# Nanobody replacements against a PPC domain-containing protein

The target is a PPC domain-containing protein from the TACK group.

Target sequence: MRFLESKLGRTFLVRLEHESDLLNSIKKIAEERGIQTAQFFAIGAVKKAAFSFYDQRAKKYIQEEVRGELELLSCLGNISKMEGKTIVHAHVALSDSRGKFYGGHLTEGTVVFAGEVSMTELMGPSLERKFDEVTGLNLFDL

Starting nanobody, numbered sequentially along the chain: QVQLQESGGGLVQPGGSLRLSCAASGTVIKENSMGWYRQAPGKERELVASIGYDGILIYAESVEGRFTISRDNVKNTLYLQMNSLKPEDTAMYYCRDFDTGSWGQGTQVTVSS

In silico complex, binder last:
Amino acid sequence: MRFLESKLGRTFLVRLEHESDLLNSIKKIAEERGIQTAQFFAIGAVKKAAFSFYDQRAKKYIQEEVRGELELLSCLGNISKMEGKTIVHAHVALSDSRGKFYGGHLTEGTVVFAGEVSMTELMGPSLERKFDEVTGLNLFDL
Amino acid sequence: QVQLQESGGGLVQPGGSLRLSCAASGTVIKENSMGWYRQAPGKERELVASIGYDGILIYAESVEGRFTISRDNVKNTLYLQMNSLKPEDTAMYYCRDFDTGSWGQGTQVTVSS
């Protein structure tokens, strides 16, 4: 097990814009505030969800979209850096009016109806991601 | 200013192949996440495939195994190799730079006998 110790920094409570993209909005929060490393969660409702599943054998994502009114039960994730870029890594859980659950790795294409984000900056050494050959994913470089 | 120009569309029979190109200027595609979207008549635009600046691949379920996204960083060009084409693949195909939010003008792909 590899770890990095951090301390809490600034906390931001953000109301997302109606019909904004969930992933891009979270990225924008971090970039506009100069946040290098953070943890966040979001709740709300969406008009459409886009998320993916990682095929561990093929080492690629397969995307699914669900249209319609969905509750955003959770959007859990972190902010890190890779080669100077802000990386938003998040998973979502959603439900429809009949209680069916959806979710996966958050991708662009999730359209916010109403959304509220709590983002906490993590202070200390910067957290970078690096490509991991075993998984085919960009993991914390710890 | 970012400009994205698609090419390579056309009319093709079912089972055929096409290779789409997206020439980029005013941006460096190696440093950005890039993708292909498509829009069929009467439908909303949907993701076809994307390649992250980090090399991570995403494919729509409907094209997985038939389409391959790639890029040539020297030519600053994004590609979509489309094999085993079906009538359902008929659409206008758009190149997108996710980092800048830019779109190309699109190239038409028509699959019919």

All structures and changes in binding described here come from computation, not from experiment.

## CDR3 beside the target's E108

What happens with F98→Y in the binder's CDR3?

Prediction: binding is essentially unchanged. The binder's F98 rests against the target's E108, a loop residue, and tyrosine does the same. The added hydroxyl finds no hydrogen-bond partner on the target, which may be why the two rings perform alike. The starting design remains the current lead.

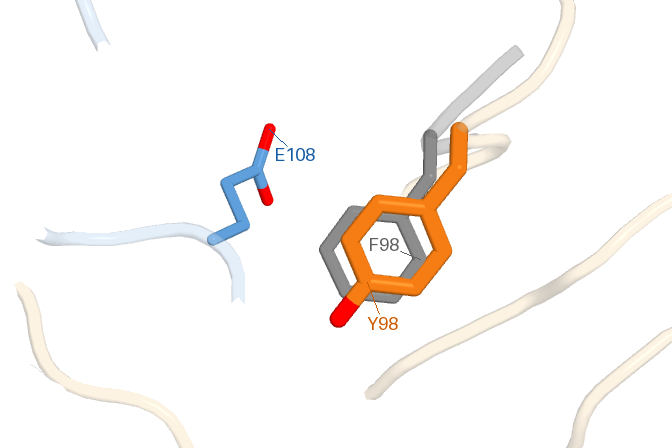
The binder's F98→Y beside the target's E108, with the old side chain in gray, the new one in orange and target residues in blue. Only one of the repeated predictions is pictured each time, with dashes for its possible hydrogen bonds; the text follows the consensus of the predictions, so the two can differ.

## CDR2 along the target's strands

How does the binder respond to L57→W in CDR2?

Prediction: a large loss of binding. The binder's L57 forms a backbone-to-backbone hydrogen bond with the target's Y61, the kind of link that joins neighboring β-strands. With tryptophan, the complex cannot be modelled with confidence, so there are no reliable new contacts to compare. The bulky double ring may disturb the pairing, but that is only a guess. The binder keeps L57.

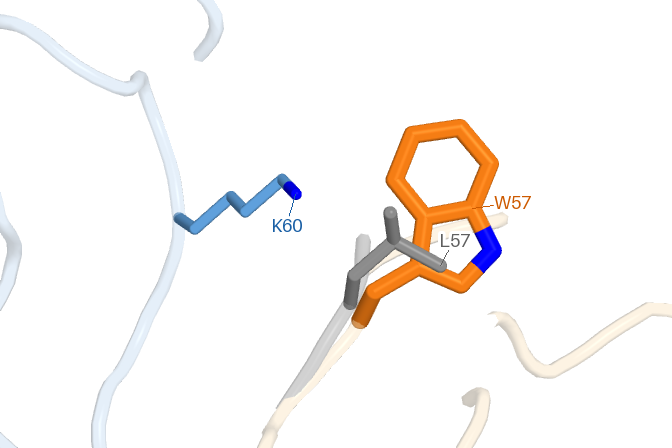
The binder's L57→W, shown with the target's K60.

What does Y53→F, also in CDR2, do?

Prediction: this mutant binds better. The binder's Y53 lies against the target's M82, K85 and I87, where methionine, isoleucine and the hydrocarbon stem of lysine offer a largely nonpolar surface. Phenylalanine stays on K85 and I87. Its contact with M82 is missing from this model, though it appears in later models of the same design.

The tyrosine hydroxyl made no hydrogen bond to the target, so removing it plausibly spares the cost of drawing a polar group out of water. Elsewhere, the binder's E61 comes close to the target's E64, a meeting of like charges that does not cancel the predicted gain. The F53 mutant becomes the current lead.

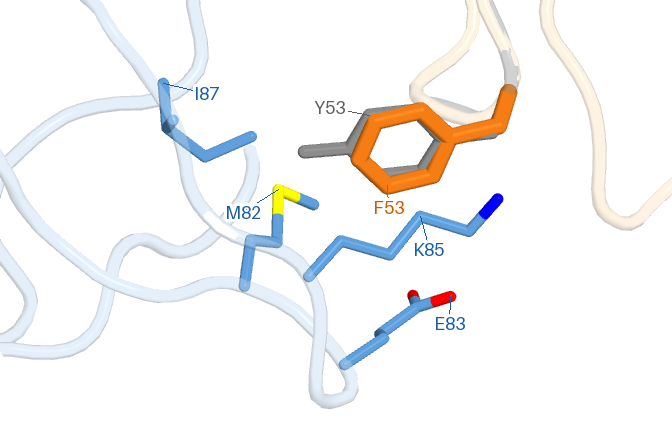
The binder's Y53→F among the target's M82, E83, K85 and I87.

## CDR1 at the target's K85

Does shortening an acidic side chain in CDR1, with E31→D, make a difference?

Prediction: no appreciable change in binding. The binder's E31 hydrogen-bonds to the target's K85 through its own backbone, and aspartate preserves that bond. A main-chain contact need not depend on side-chain length, and the charge stays the same, which probably explains the tolerance. The current lead retains E31.

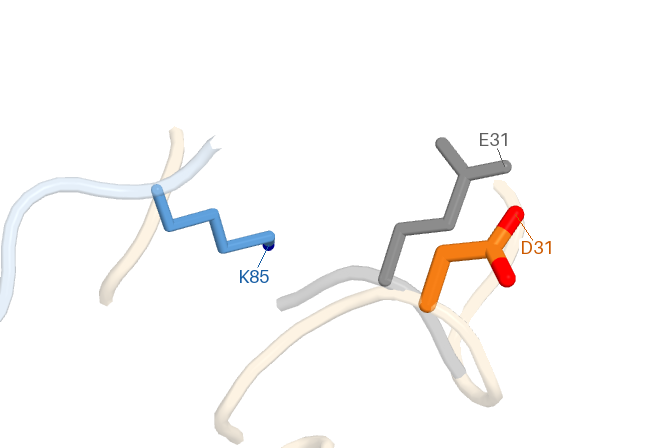
The binder's E31→D next to the target's K85.

## CDR3 and charge near E108

What follows when F98→K puts a positive charge in place of the CDR3 ring?

Prediction: the replacement improves binding. The binder's F98 lay against the target's E108, whereas lysine only grazes it and forms no salt bridge. Direct contacts therefore do not explain the result. One possibility is that a flexible, positive side chain suits the surroundings of an acidic residue better than phenylalanine or tyrosine does, since electrostatic attraction can act without touching. The current lead now carries Y53→F + F98→K.

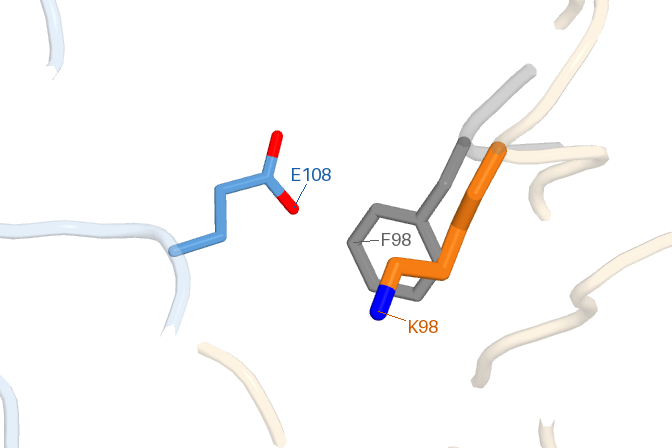
The binder's F98→K near the target's E108.

## CDR2 from the paired strand to the M82 patch

How does L57→Y fare in the paired stretch of CDR2?

Prediction: binding stays about level. Like leucine, tyrosine keeps the backbone hydrogen bond with the target's Y61. The binder's D54 stops leaning on the target's N138, with no evident cost. Because tyrosine is accepted, the predicted loss with tryptophan does not point to a general dislike of aromatic rings here; its greater size or particular shape is a likelier cause. L57 stays.

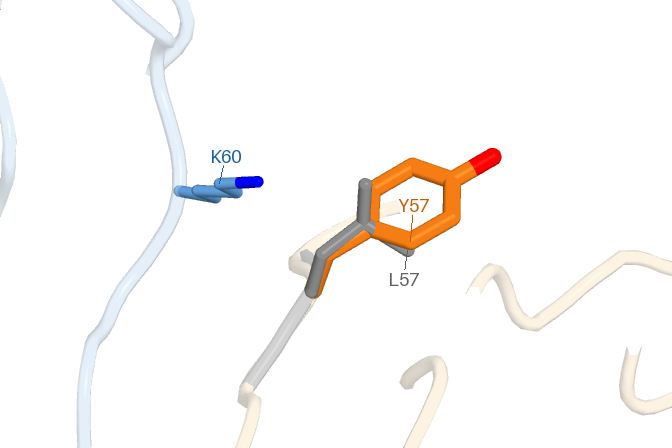
The binder's L57→Y, shown with the target's K60.

What is the effect of D54→Y in the CDR2 loop?

Prediction: the mutant binds far worse. The binder's D54 sits against the target's M82 and N138 and hydrogen-bonds to N138. Tyrosine holds on to M82 but leaves N138, instead touching and hydrogen-bonding to the target's E83. The binder's neighboring F53 also picks up E83 and loses the target's I87.

The large ring seems to shift the loop's footing, drawing F53 off part of its nonpolar patch. A new hydrogen bond is apparently poor compensation, and the current lead keeps D54.

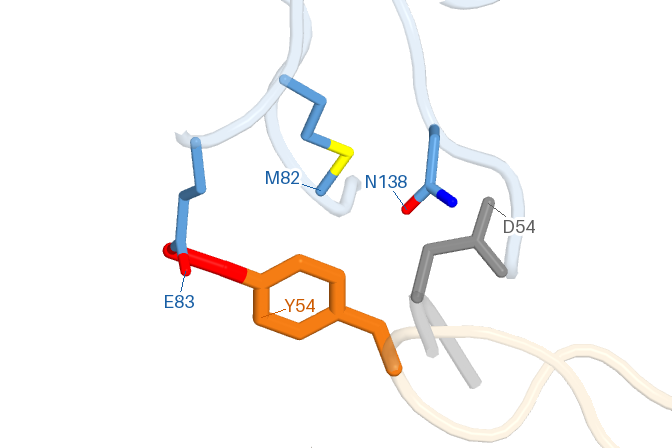
The binder's D54→Y with the target's M82, E83 and N138.

Can histidine stand in for phenylalanine, as F53→H?

Prediction: a large loss of binding. The binder's F53 spans the target's M82, K85 and I87, but histidine retains only K85. Its smaller, more polar ring is probably a poor match for the methionine and isoleucine. The binder's E64 also moves away from the like charge of the target's D55, yet any relief this brings is outweighed. The replacement is dropped.

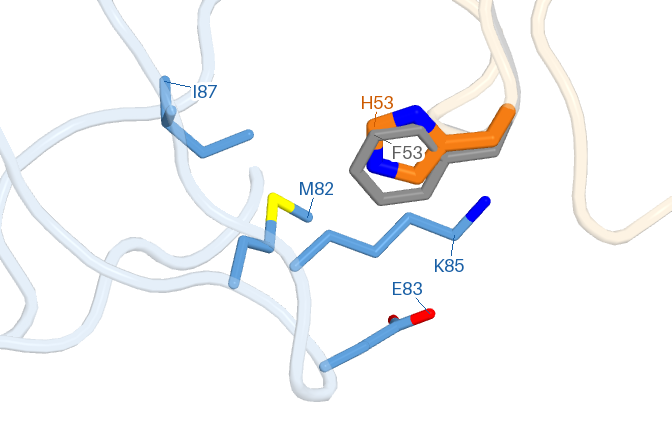
The binder's F53→H among the target's M82, E83, K85 and I87.

What about F53→V, which offers a small nonpolar side chain?

Prediction: binding is severely impaired. Valine touches the target's K85 but reaches neither M82 nor I87, both of which phenylalanine covers. Hydrophobic character alone thus appears insufficient, and the side chain probably needs length and a broad face as well. F53 stays in the current lead.

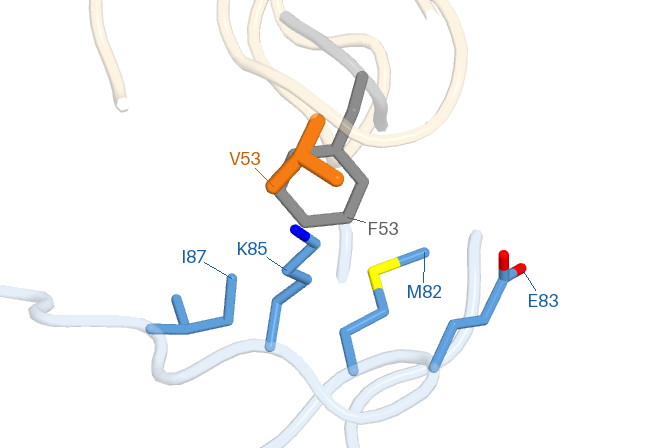
The binder's F53→V facing the target's M82, E83, K85 and I87.

And how does F53→T compare with the current lead?

Prediction: this mutant binds much worse. Threonine is about the size of valine but carries a hydroxyl. It loses the target's M82 and I87 and merely brushes K85. Taken together, the variants at binder position 53 suggest that the patch favors a large ring with as little polarity as possible. Phenylalanine is retained.

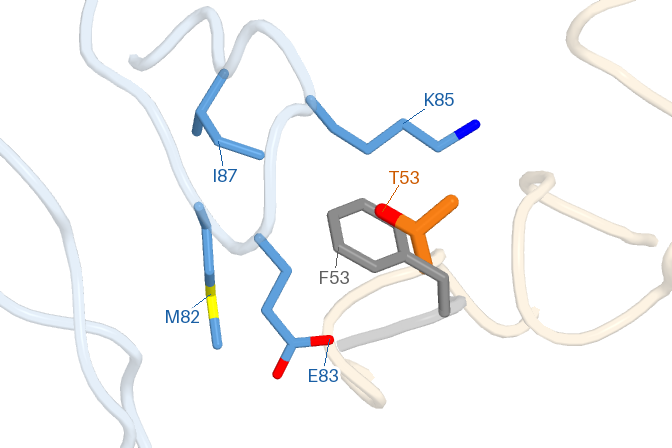
The binder's F53→T facing the target's M82, E83, K85 and I87.

One position along, what does D54→V do?

Prediction: a large loss of binding. Valine has neither the charge of the binder's D54 nor a side chain able to hydrogen-bond to the target's N138. No dependable arrangement of the complex emerges, so the cause cannot be read from contacts. Aspartate often suits tight turns that branched valine fits poorly, so loop shape may play a part. The current lead is unchanged.

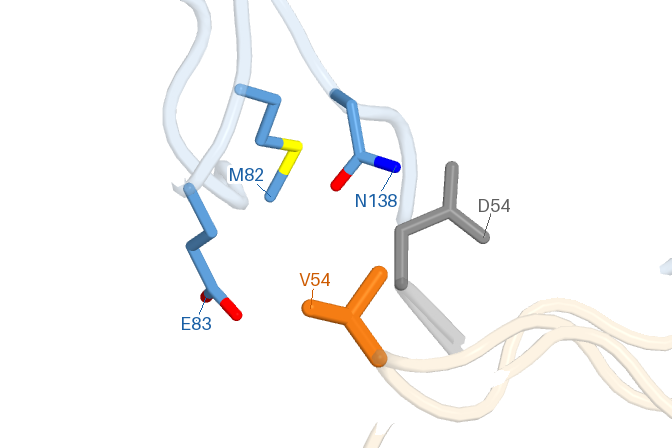
The binder's D54→V, shown with the target's M82, E83 and N138.

How does D54→Q, which keeps the position polar, turn out?

Prediction: the replacement strongly impairs binding. Glutamine still lies against the target's M82 and N138, but the hydrogen bond to N138 disappears. Farther off, the binder's E61 loses a backbone hydrogen bond with the target's Q63, and the binder's E64 draws away from the target's D55.

These distant changes suggest that the binder settles differently along the strand. Aromatic, branched and neutral polar side chains all give large predicted losses at position 54, so aspartate's compact shape, its charge or both seem to matter. D54 is kept.

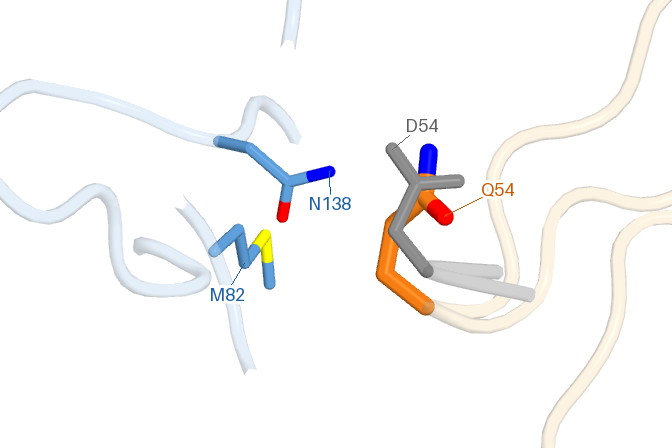
The binder's D54→Q against the target's M82 and N138.

## CDR2 over the target's Y61

What happens when I58→S makes this CDR2 side chain small and polar?

Prediction: the mutant binds worse. The binder's I58 presses against the target's Y61, while serine makes only glancing contact with Y61 and Q63. Giving up nonpolar cover for the tyrosine is the likely cost. The binder's E64 again parts from the target's D55 without making up the difference. The current lead keeps I58.

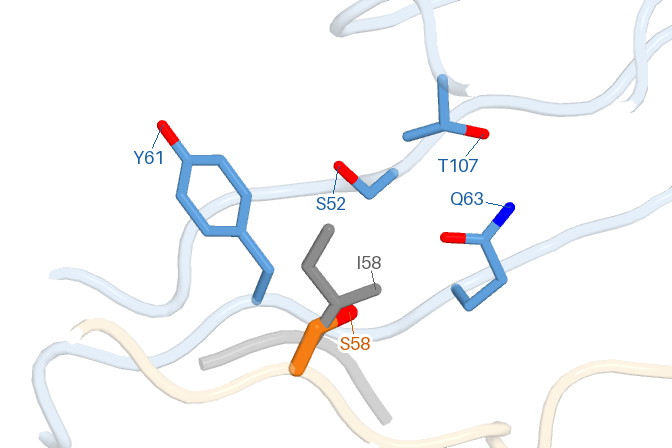
The binder's I58→S with the target's S52, Y61, Q63 and T107.

## The CDR3 salt bridge to E108

What comes of removing a positive charge from CDR3 with R96→Q?

Prediction: binding is about the same. The binder's R96 forms a salt bridge with the target's E108, and glutamine has no lasting contact with the target at all. Salt bridges near solvent often contribute little, because both partners interact well with water when apart. The binder's K98 may also supply enough positive charge nearby, although no mutant tests that idea. R96 stays.

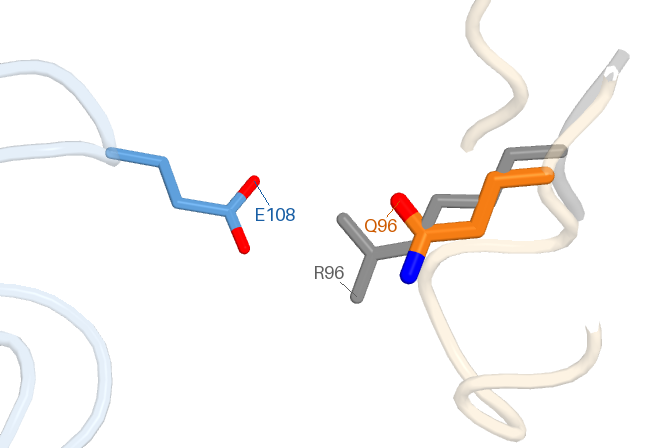
The binder's R96→Q near the target's E108.

## CDR2 between Y61 and N138

What does a larger side chain do at position 56 of CDR2, with I56→Y?

Prediction: a gain in binding. The binder's I56 touches only the target's Y61. Tyrosine keeps that contact, extends to the target's L137 and N138, and hydrogen-bonds to the backbone of N138. The ring plausibly helps by covering more surface, and here the hydroxyl has a partner, unlike the one removed from position 53.

The binder's D54 gives up its earlier hydrogen bond and packing with N138, though its backbone hydrogen-bonds to that residue in the finished model. This suggests that aspartate's value goes beyond that side-chain bond. The mutant becomes the current lead.

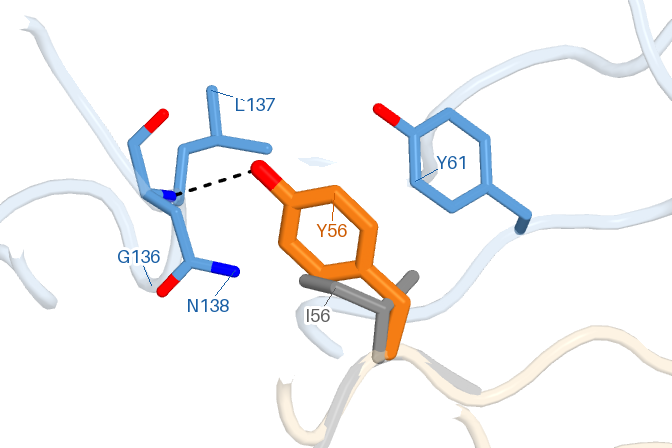
The binder's I56→Y with the target's Y61, G136, L137 and N138.

## The whole interface

The best design overall carries Y53→F + I56→Y + F98→K. It is predicted to bind far better than the starting nanobody, and its interface is modelled with confidence.

Final sequence: QVQLQESGGGLVQPGGSLRLSCAASGTVIKENSMGWYRQAPGKERELVASIGFDGYLIYAESVEGRFTISRDNVKNTLYLQMNSLKPEDTAMYYCRDKDTGSWGQGTQVTVSS

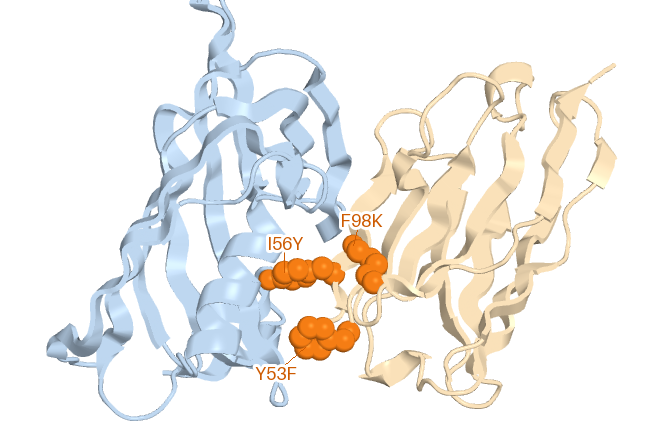
The final complex, with the target in pale blue, the binder in pale orange and the side chains that differ from the start as orange spheres.

## What this target wants from a binder

The predictions favor an interface built around CDR2. The binder's L57, Y59 and E61 pair through their backbones with the target strand bearing Y61 and Q63. Along it, the preferred side chains are a nonpolar isoleucine at binder position 58, resting on the target's Y61, and a tyrosine at 56, reaching onward to L137 and N138. Position 53 does best with phenylalanine across the target's M82, K85 and I87, and position 54 with aspartate.

Near the target's E108, lysine is favored over either ring tried at binder position 98, while position 96 accepts arginine or glutamine. Position 31 takes either acidic residue, and 57 takes leucine or tyrosine. The modelled salt bridges from the binder's E44, E64 and D99 to the target's R67, K60 and K85, respectively, remain untested.

The predictions argue against small or more polar side chains at binder position 53, tyrosine, valine or glutamine at 54, tryptophan at 57, and serine at 58.